Interviewer: The target is a DUF3301 domain-containing protein from Thiotrichales, possibly just one domain of it: MGIFIFIAGLLALAWFWQDSLKSRERAIRAAAIACREIGAQLLDQTVALKKIKFARAESGQVNLRRIYEFEFSLAGYERLQGRAYVLGQKLEQVQLDRAEGMVIDLKSHSHS

The starting binder is a nanobody: EVKLVESGGGLVQPGGSLRLSCAASGFTFRLYLMAWYRQTPGKQRDLVADIARAGRTYYGDSVKGRFTISRDNTKNTVYLQMNSLKPEDTAVYYCTAVRLDYDGEDGIYESWGQGTQVTVSS

Here is the predicted structure of the unmutated complex.
Amino acid sequence: MGIFIFIAGLLALAWFWQDSLKSRERAIRAAAIACREIGAQLLDQTVALKKIKFARAESGQVNLRRIYEFEFSLAGYERLQGRAYVLGQKLEQVQLDRAEGMVIDLKSHSHS
Amino acid sequence: EVKLVESGGGLVQPGGSLRLSCAASGFTFRLYLMAWYRQTPGKQRDLVADIARAGRTYYGDSVKGRFTISRDNTKNTVYLQMNSLKPEDTAVYYCTAVRLDYDGEDGIYESWGQGTQVTVSS
Repeated sequence: MGIFIFIAGLLALAWFWQDSLKSRERAIRAAAIACREIGAQLLDQTVALKKIKFARAESGQVNLRRIYEFEFSLAGYERLQGRAYVLGQKLEQVQLDRAEGMVIDLKSHSHS
Repeated sequence: EVKLVESGGGLVQPGGSLRLSCAASGFTFRLYLMAWYRQTPGKQRDLVADIARAGRTYYGDSVKGRFTISRDNTKNTVYLQMNSLKPEDTAVYYCTAVRLDYDGEDGIYESWGQGTQVTVSS
């Protein structure tokens, strides 16, 4: 009984580690794409996981929502903050804060 | 039905020039960030250049000043002008299209062409 619980715990940790790596890769890619779209530069290696929450996906399943913060620069000398929201392995949203306090929300859905 | 077709690769002597083209179909071309990557055997793919929807460009350090990326939204085509080619530029060059697409399964849509070989050898 105890050995099976210990093994189950190790498997759960391995799954969490794998899931976290995939989620972080998605966040980095999304931040880079978002920054390139507005002519900003993603500041190297600043993408960091800040929060993990349980959340319900559109499928109805409960997954982990991870909120990543990162920094970027529009003119090369300022540091502005952005956020990427990843539910499981699906990108939900990228937000880029502007110097004037505006937030660019790249979650918007466009029919054109 | 998204399709990216690269052309213009080949064999060229050091110092020579080539122009790569990538014709795109099956999506609204003007809405995508377009990029060129290259890969040498045994190495990971490197970003060569990209061009955003509004025309802003970015170049890798090893190609800055020698390569020029451009796009023609009326012909759904992205170009890479490669000048002053060096043997280290030898690689398979891939055209890519990417955007954030929250309606998709993973929120990022990314498509790759099949690649075109560029060989720089004397």

Where do they meet?

Designer: Every structure and outcome here is a computational prediction, with nothing measured. Numbering runs sequentially along each chain, without an antibody scheme. The site combines a target helix, from R26 to I38, with strand residues K90 to V94 and L106, plus nearby loops. The binder's CDR1 and CDR2 sit near target R36 and E37, while CDR3 spans helix and strands.

Interviewer: In CDR3, Y102 lies against target L91, E92, Q93, L106 and K107 and hydrogen-bonds to the backbone of V94 and L106. What does Y102A do?

Designer: It scores about level with the start, which remains the incumbent, our running best. Alanine keeps only a backbone hydrogen bond to target K90, and neighbouring binder residues lose some contacts with K90 and R26. The ring appears dispensable despite its reach.

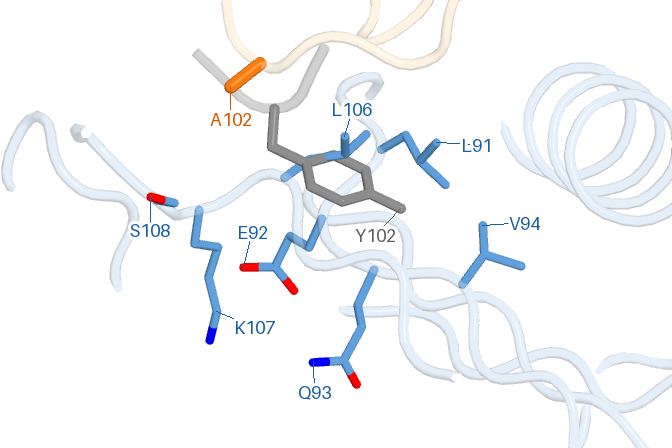
Y102A beside target L91, E92 and L106, with the old side chain gray, the new one orange and target residues blue. Here and below, any dashes link polar atoms that lie close in one sampled model; the text goes by what most predictions agree on, which may be fewer bonds.

Interviewer: Also in CDR3, I108 rests on target R26, R29, A30 and I33. How does I108Q fare?

Designer: It scores far below the incumbent, and the binder cannot be placed reliably. A polar amide probably suits this patch poorly, since alanine, isoleucine and the stems of arginines offer a hydrocarbon surface.

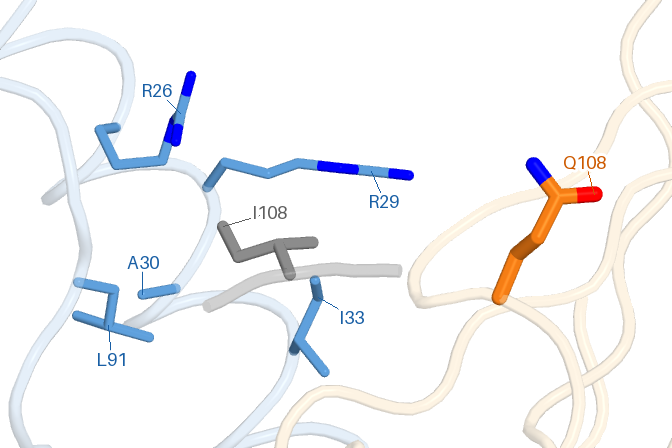
I108Q laid onto the earlier pose, with target R26, R29, A30 and I33.

Interviewer: What about L33Y, Y102H and D103K together? Binder L33, in CDR1, touches target R36, Y102 covers the strands, and D103 hydrogen-bonds to target H109.

Designer: The predicted effect is strongly negative, with no dependable binding arrangement. Added bulk at 33 or reversed charge at 103 could be responsible, but the edits cannot be separated.

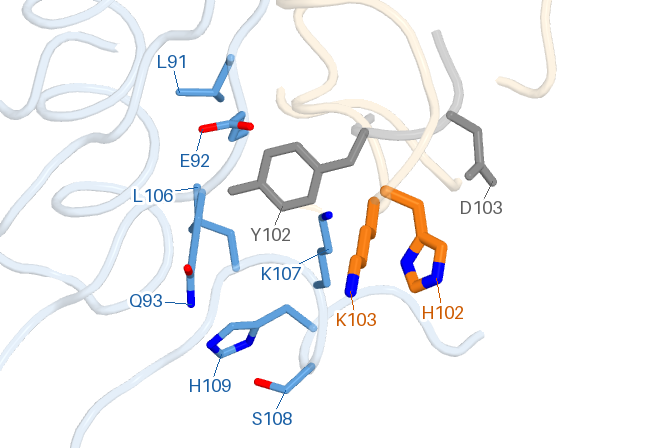
Y102H and D103K near target L91, K107 and H109.

Interviewer: Another variant changes the same CDR3 pair with Y102F and D103T, and adds E110Y where the glutamate forms a salt bridge with target R29. The result?

Designer: It underperforms badly in silico, and its placement is uncertain. Tyrosine cannot supply the charge for that bridge, a plausible cause that this combination does not isolate.

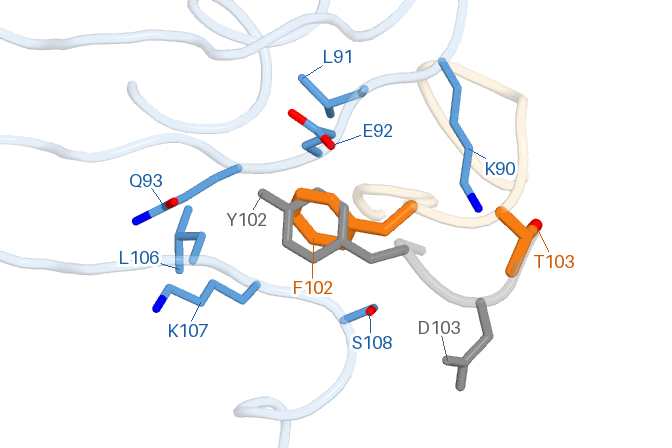
Y102F and D103T with target K90, L91 and L106.

Interviewer: Back at the leucine against target R36, what does L33N do?

Designer: It is predicted to diminish binding. No trustworthy pose emerges, though I suspect polar asparagine covers the arginine's stem less well than leucine.

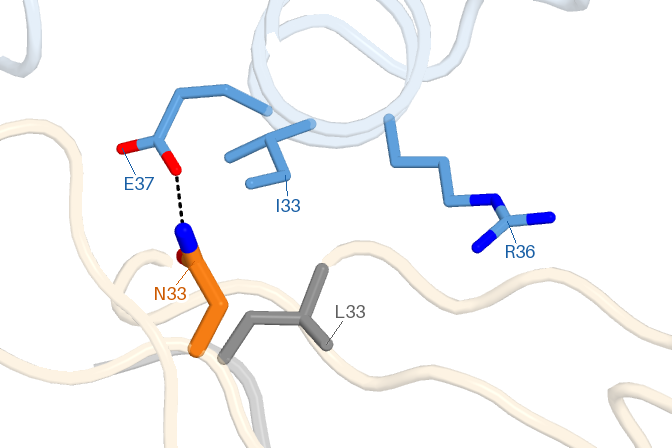
L33N beside target I33, R36 and E37.

Interviewer: And D103T alone, at the aspartate bonded to target H109?

Designer: The score is essentially unchanged, so the incumbent stays. Threonine makes no consistent target contact, suggesting that the hydrogen bond matters little and that D103T alone does not explain the earlier combination's drop.

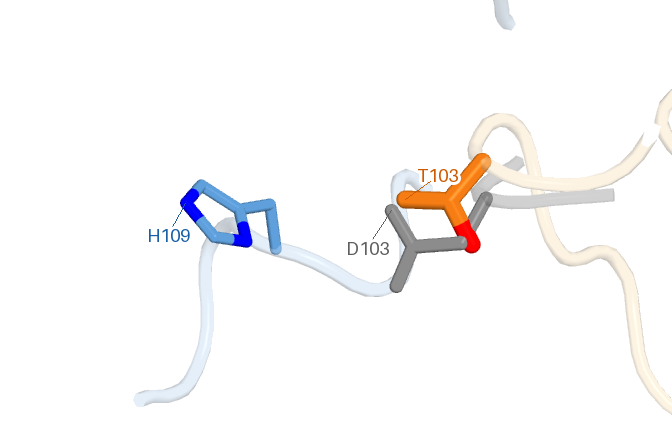
D103T near target H109.

Interviewer: I108L swaps in an isomer against target R26, R29, A30 and I33. Does that register?

Designer: Yes, it is inferior by the score, and the model cannot settle on a pose. Leucine is similarly hydrophobic, so shape probably matters too, with isoleucine's branch near the backbone fitting better.

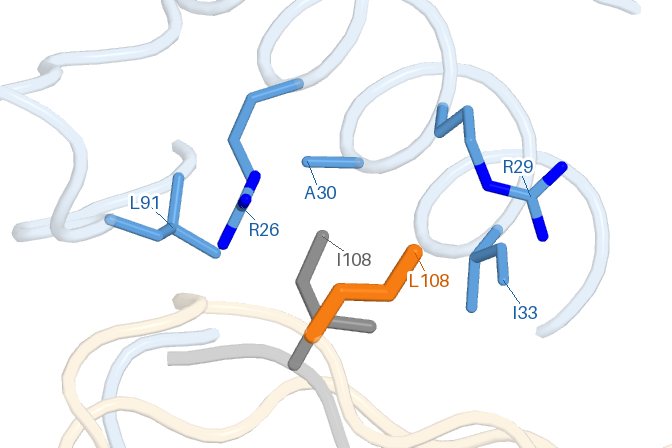
I108L against target R26, R29, A30 and I33.

Interviewer: Take D50W, L100N and I108D. In CDR2, D50 pairs with target R36. In CDR3, L100 touches target A30, I33, L91, V94 and L106, and binder I108 lies along the helix.

Designer: That variant scores far below the incumbent and has no reliable placement. It removes a salt bridge and makes two hydrophobic side chains polar; any of these changes might hurt.

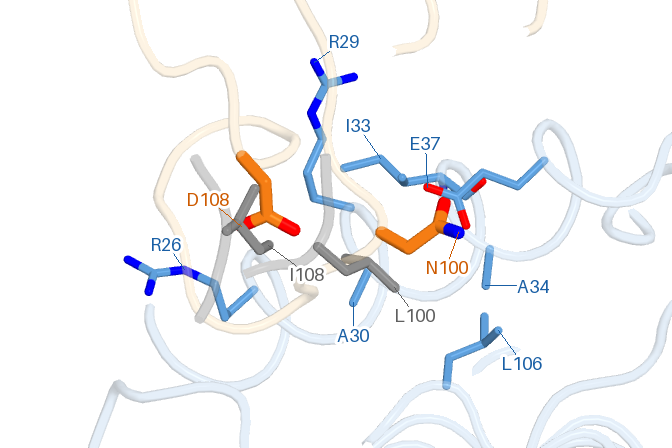
L100N and I108D laid onto the earlier pose, with target R26, A30, I33 and L106.

Interviewer: How about T28I, Y102F and D106T? T28 in CDR1 has no lasting contact, and Y102 covers the strands. D106 in CDR3 forms a salt bridge with target R26 and bonds through its backbone to R26 and L91.

Designer: This outperforms the start in silico and becomes the incumbent, carrying all three edits forward. Binder I28 still has no steady partner. F102 loses the hydroxyl's bonds but adds packing against target V94 and S108, and binder D103 gains a bond to S108. T106 gives up the salt bridge while keeping its backbone bonds and packing against target R26. Better CDR3 fit may explain the gain, but no single edit can take credit.

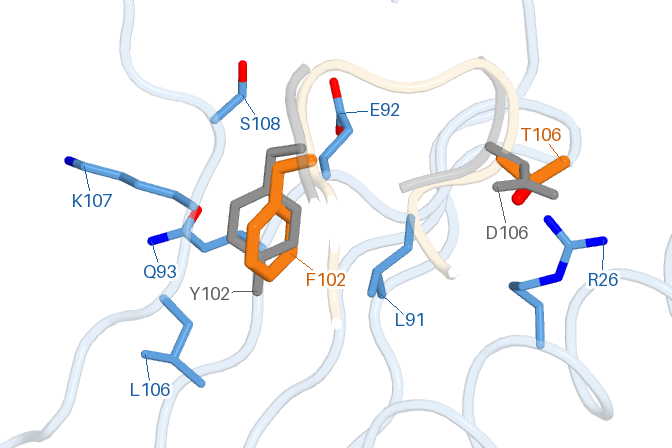
Y102F and D106T with target R26, L91, L106 and S108.

Interviewer: From there, what happens with F102H, T106H and G107I? The first two replace those strand and helix contacts, while binder G107 only grazes target K90 and L91.

Designer: Predicted binding diminishes sharply, leaving no credible pose. A more polar ring, crowding or the loss of glycine's flexibility could each disturb the loop.

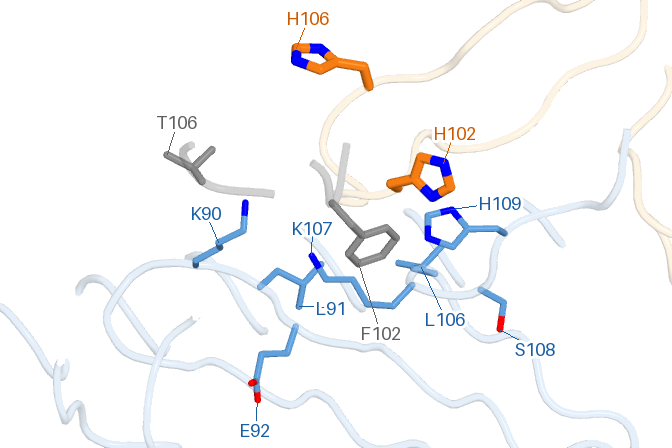
F102H and T106H near target K90, L91 and L106.

Interviewer: And T106E by itself, where threonine contacts target R26 and the backbone of L91?

Designer: The predicted effect is negative. Glutamate merely brushes target R26, Q89, K90 and L91, without the backbone bonds or a restored salt bridge. Aspartate and threonine both support those bonds, so a short side chain may matter more than charge.

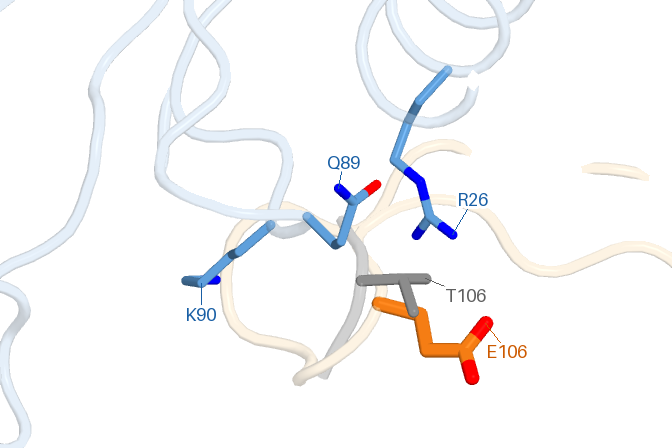
T106E beside target R26, Q89 and K90.

Interviewer: Consider D50E, F102L and D103V, at the bridge to target R36, the ring on the strands and the bond to target S108.

Designer: The variant is far inferior by the score, with its position unresolved. Glutamate keeps the charge but may be too long for the bridge, although the CDR3 edits could equally be responsible.

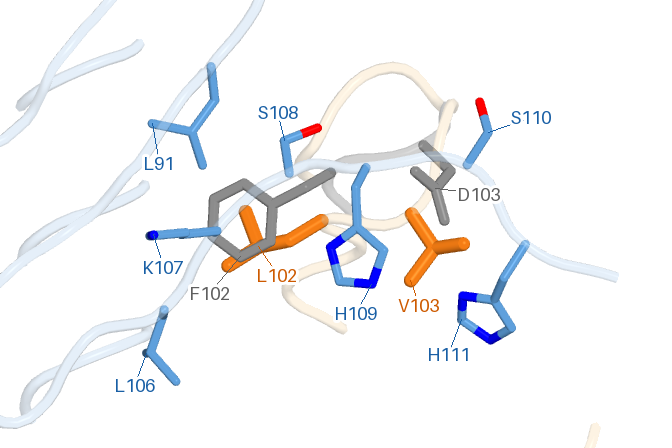
F102L and D103V with target L91, L106, S108 and H109.

Interviewer: E110D shortens the acid paired with target R29. What follows?

Designer: It scores below the incumbent. The salt bridge survives, but binder F102 and D103 lose target S108, and binder T106 loses its backbone bond to target R26. Reaching the arginine with a shorter side chain may tug CDR3 out of position.

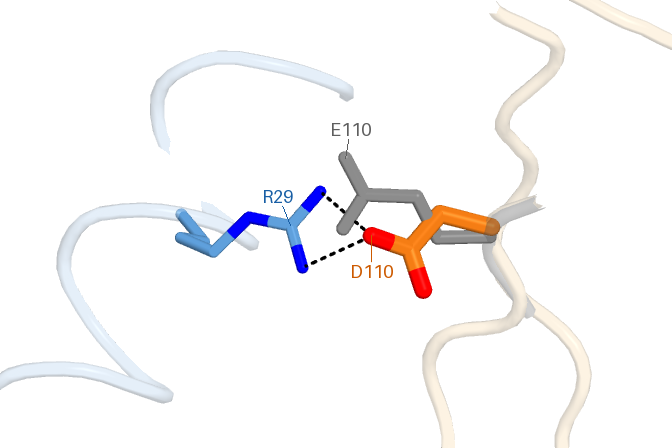
E110D facing target R29.

Interviewer: In CDR2, A52 sits against target E37. What does A52Y bring?

Designer: It underperforms in silico. Tyrosine contacts target R36 and G39 instead, while binder Y58 loses its own contact with R36. The larger ring seems to compete with a neighbour for space.

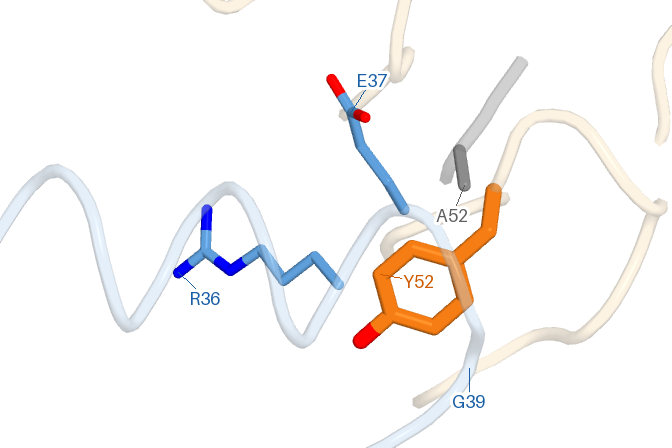
A52Y near target R36, E37 and G39.

Interviewer: What of L33V, A52L and F102S? In the incumbent, L33 touches target R36 and E37, A52 touches E37 too, and F102 lies across the strands.

Designer: Together they have a large negative predicted effect, and no pose is convincing. Packing may suffer at both ends of the site, but I cannot apportion the loss.

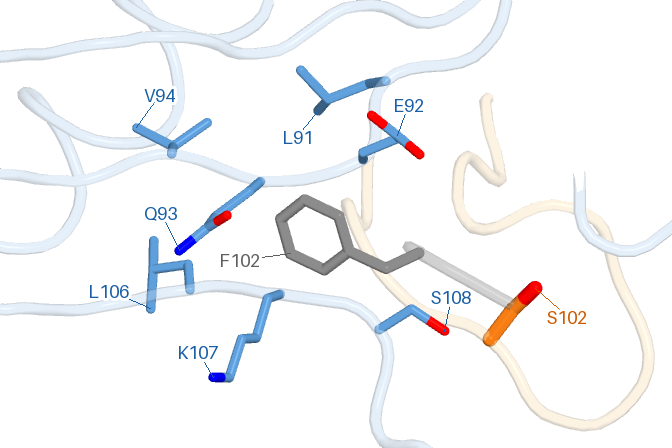
F102S laid onto the earlier pose, with target L91, V94 and L106.

Interviewer: F102K changes only that ring, which contacts target L91 to V94 and L106 to S108. How does it compare?

Designer: It scores far below the incumbent. The pose shifts, lysine finds no stable partner, and binder D103 and G104 lose their hydrogen bonds, though T106 gains packing against target L91 and E92. Since alanine is tolerated in the starting design, the likelier problem is a positive charge near hydrophobic residues and target K90 and K107, rather than ring loss alone.

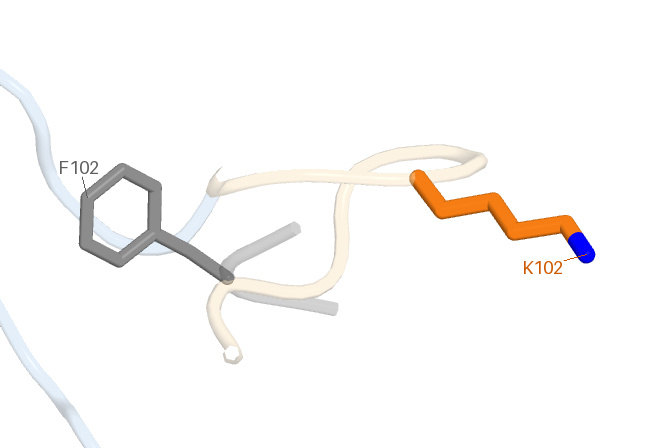
F102K, with the old binder laid onto the new pose.

Interviewer: R56 in CDR2 now leans on target I38. What about R56Y?

Designer: It is predicted to boost binding, and this variant becomes the incumbent. Tyrosine covers target I38 and G39, although binder T106 loses its backbone bond to target R26. A flat, neutral ring probably suits this end of the helix better than a flexible, charged chain.

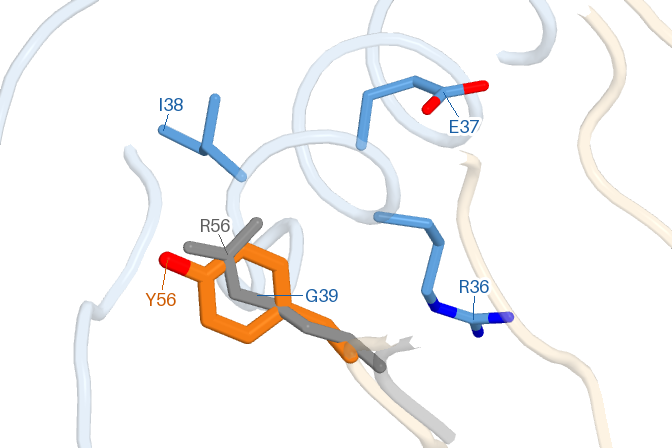
R56Y beside target R36, E37, I38 and G39.

Interviewer: And G107D, at the glycine that skims target K90 and L91?

Designer: It underperforms heavily in silico. Aspartate gains a salt bridge to target R26 and a bond to the backbone of L91, and other CDR3 contacts appear. However, binder T106 loses its R26 packing and L91 backbone bond, and binder D50 loses packing against target R36. The contacts alone do not explain so large a drop; perhaps the loop needs glycine's backbone freedom.

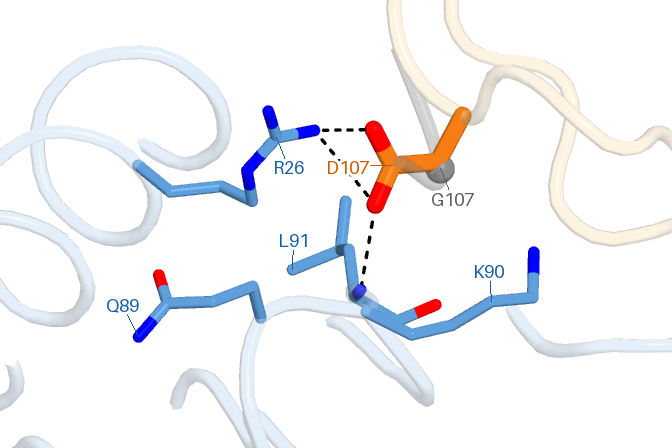
G107D with target R26, Q89, K90 and L91.

Interviewer: What does L33V do alone, where leucine meets target R36 and E37?

Designer: It is inferior by the score. Valine hardly reaches target E37 and loses R36, so it is probably too short despite being hydrophobic.

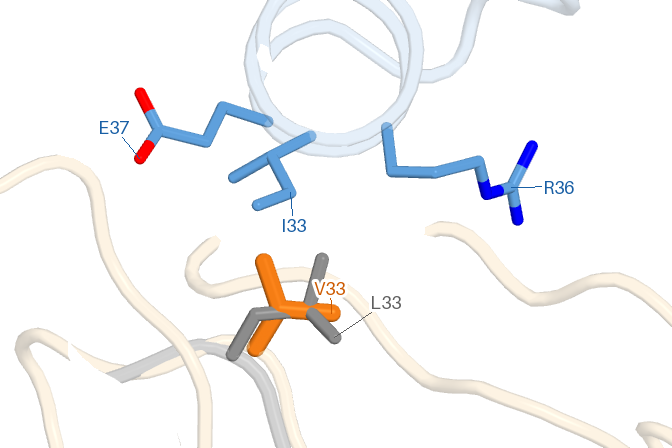
L33V near target I33, R36 and E37.

Interviewer: Which design is best overall?

Designer: The one carrying T28I, R56Y, Y102F and D106T. It scores far above the start, with moderate confidence in its predicted interface: EVKLVESGGGLVQPGGSLRLSCAASGFIFRLYLMAWYRQTPGKQRDLVADIARAGYTYYGDSVKGRFTISRDNTKNTVYLQMNSLKPEDTAVYYCTAVRLDFDGETGIYESWGQGTQVTVSS

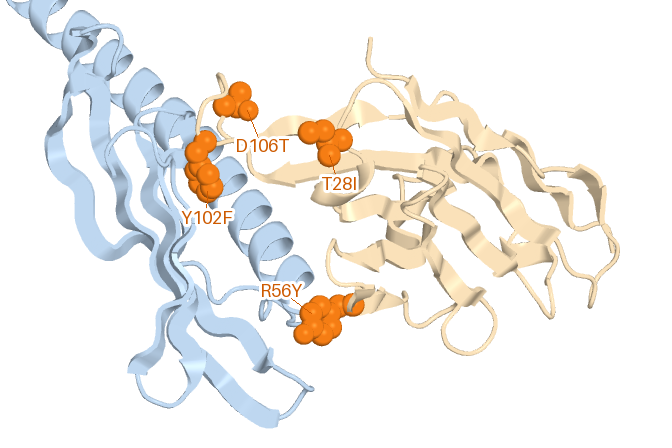
The final complex, with the target pale blue, the binder pale orange and side chains that differ from the start as orange spheres.

Interviewer: So what does this target want from a binder?

Designer: The predictions favor hydrophobic cover for the target helix around A30 and I33, supplied by binder V98, L100 and I108, with isoleucine preferred even over leucine at 108. On either side, binder D50 and E110 pair with target R36 and R29, and 110 does better with glutamate's reach. Near the helix end, the favored binder residues are leucine at 33, a small residue at 52 and tyrosine at 56.

Along the strands, they favor a CDR3 that keeps its backbone bonds to target K90 and L91, with a short side chain at 106 and glycine at 107. Phenylalanine fits at 102, though alanine there and threonine at 103 are each tolerated in the starting design. Avoid polar amides at 33 and 108, lysine at 102, and new contacts that displace existing ones, since an added salt bridge need not improve predicted binding.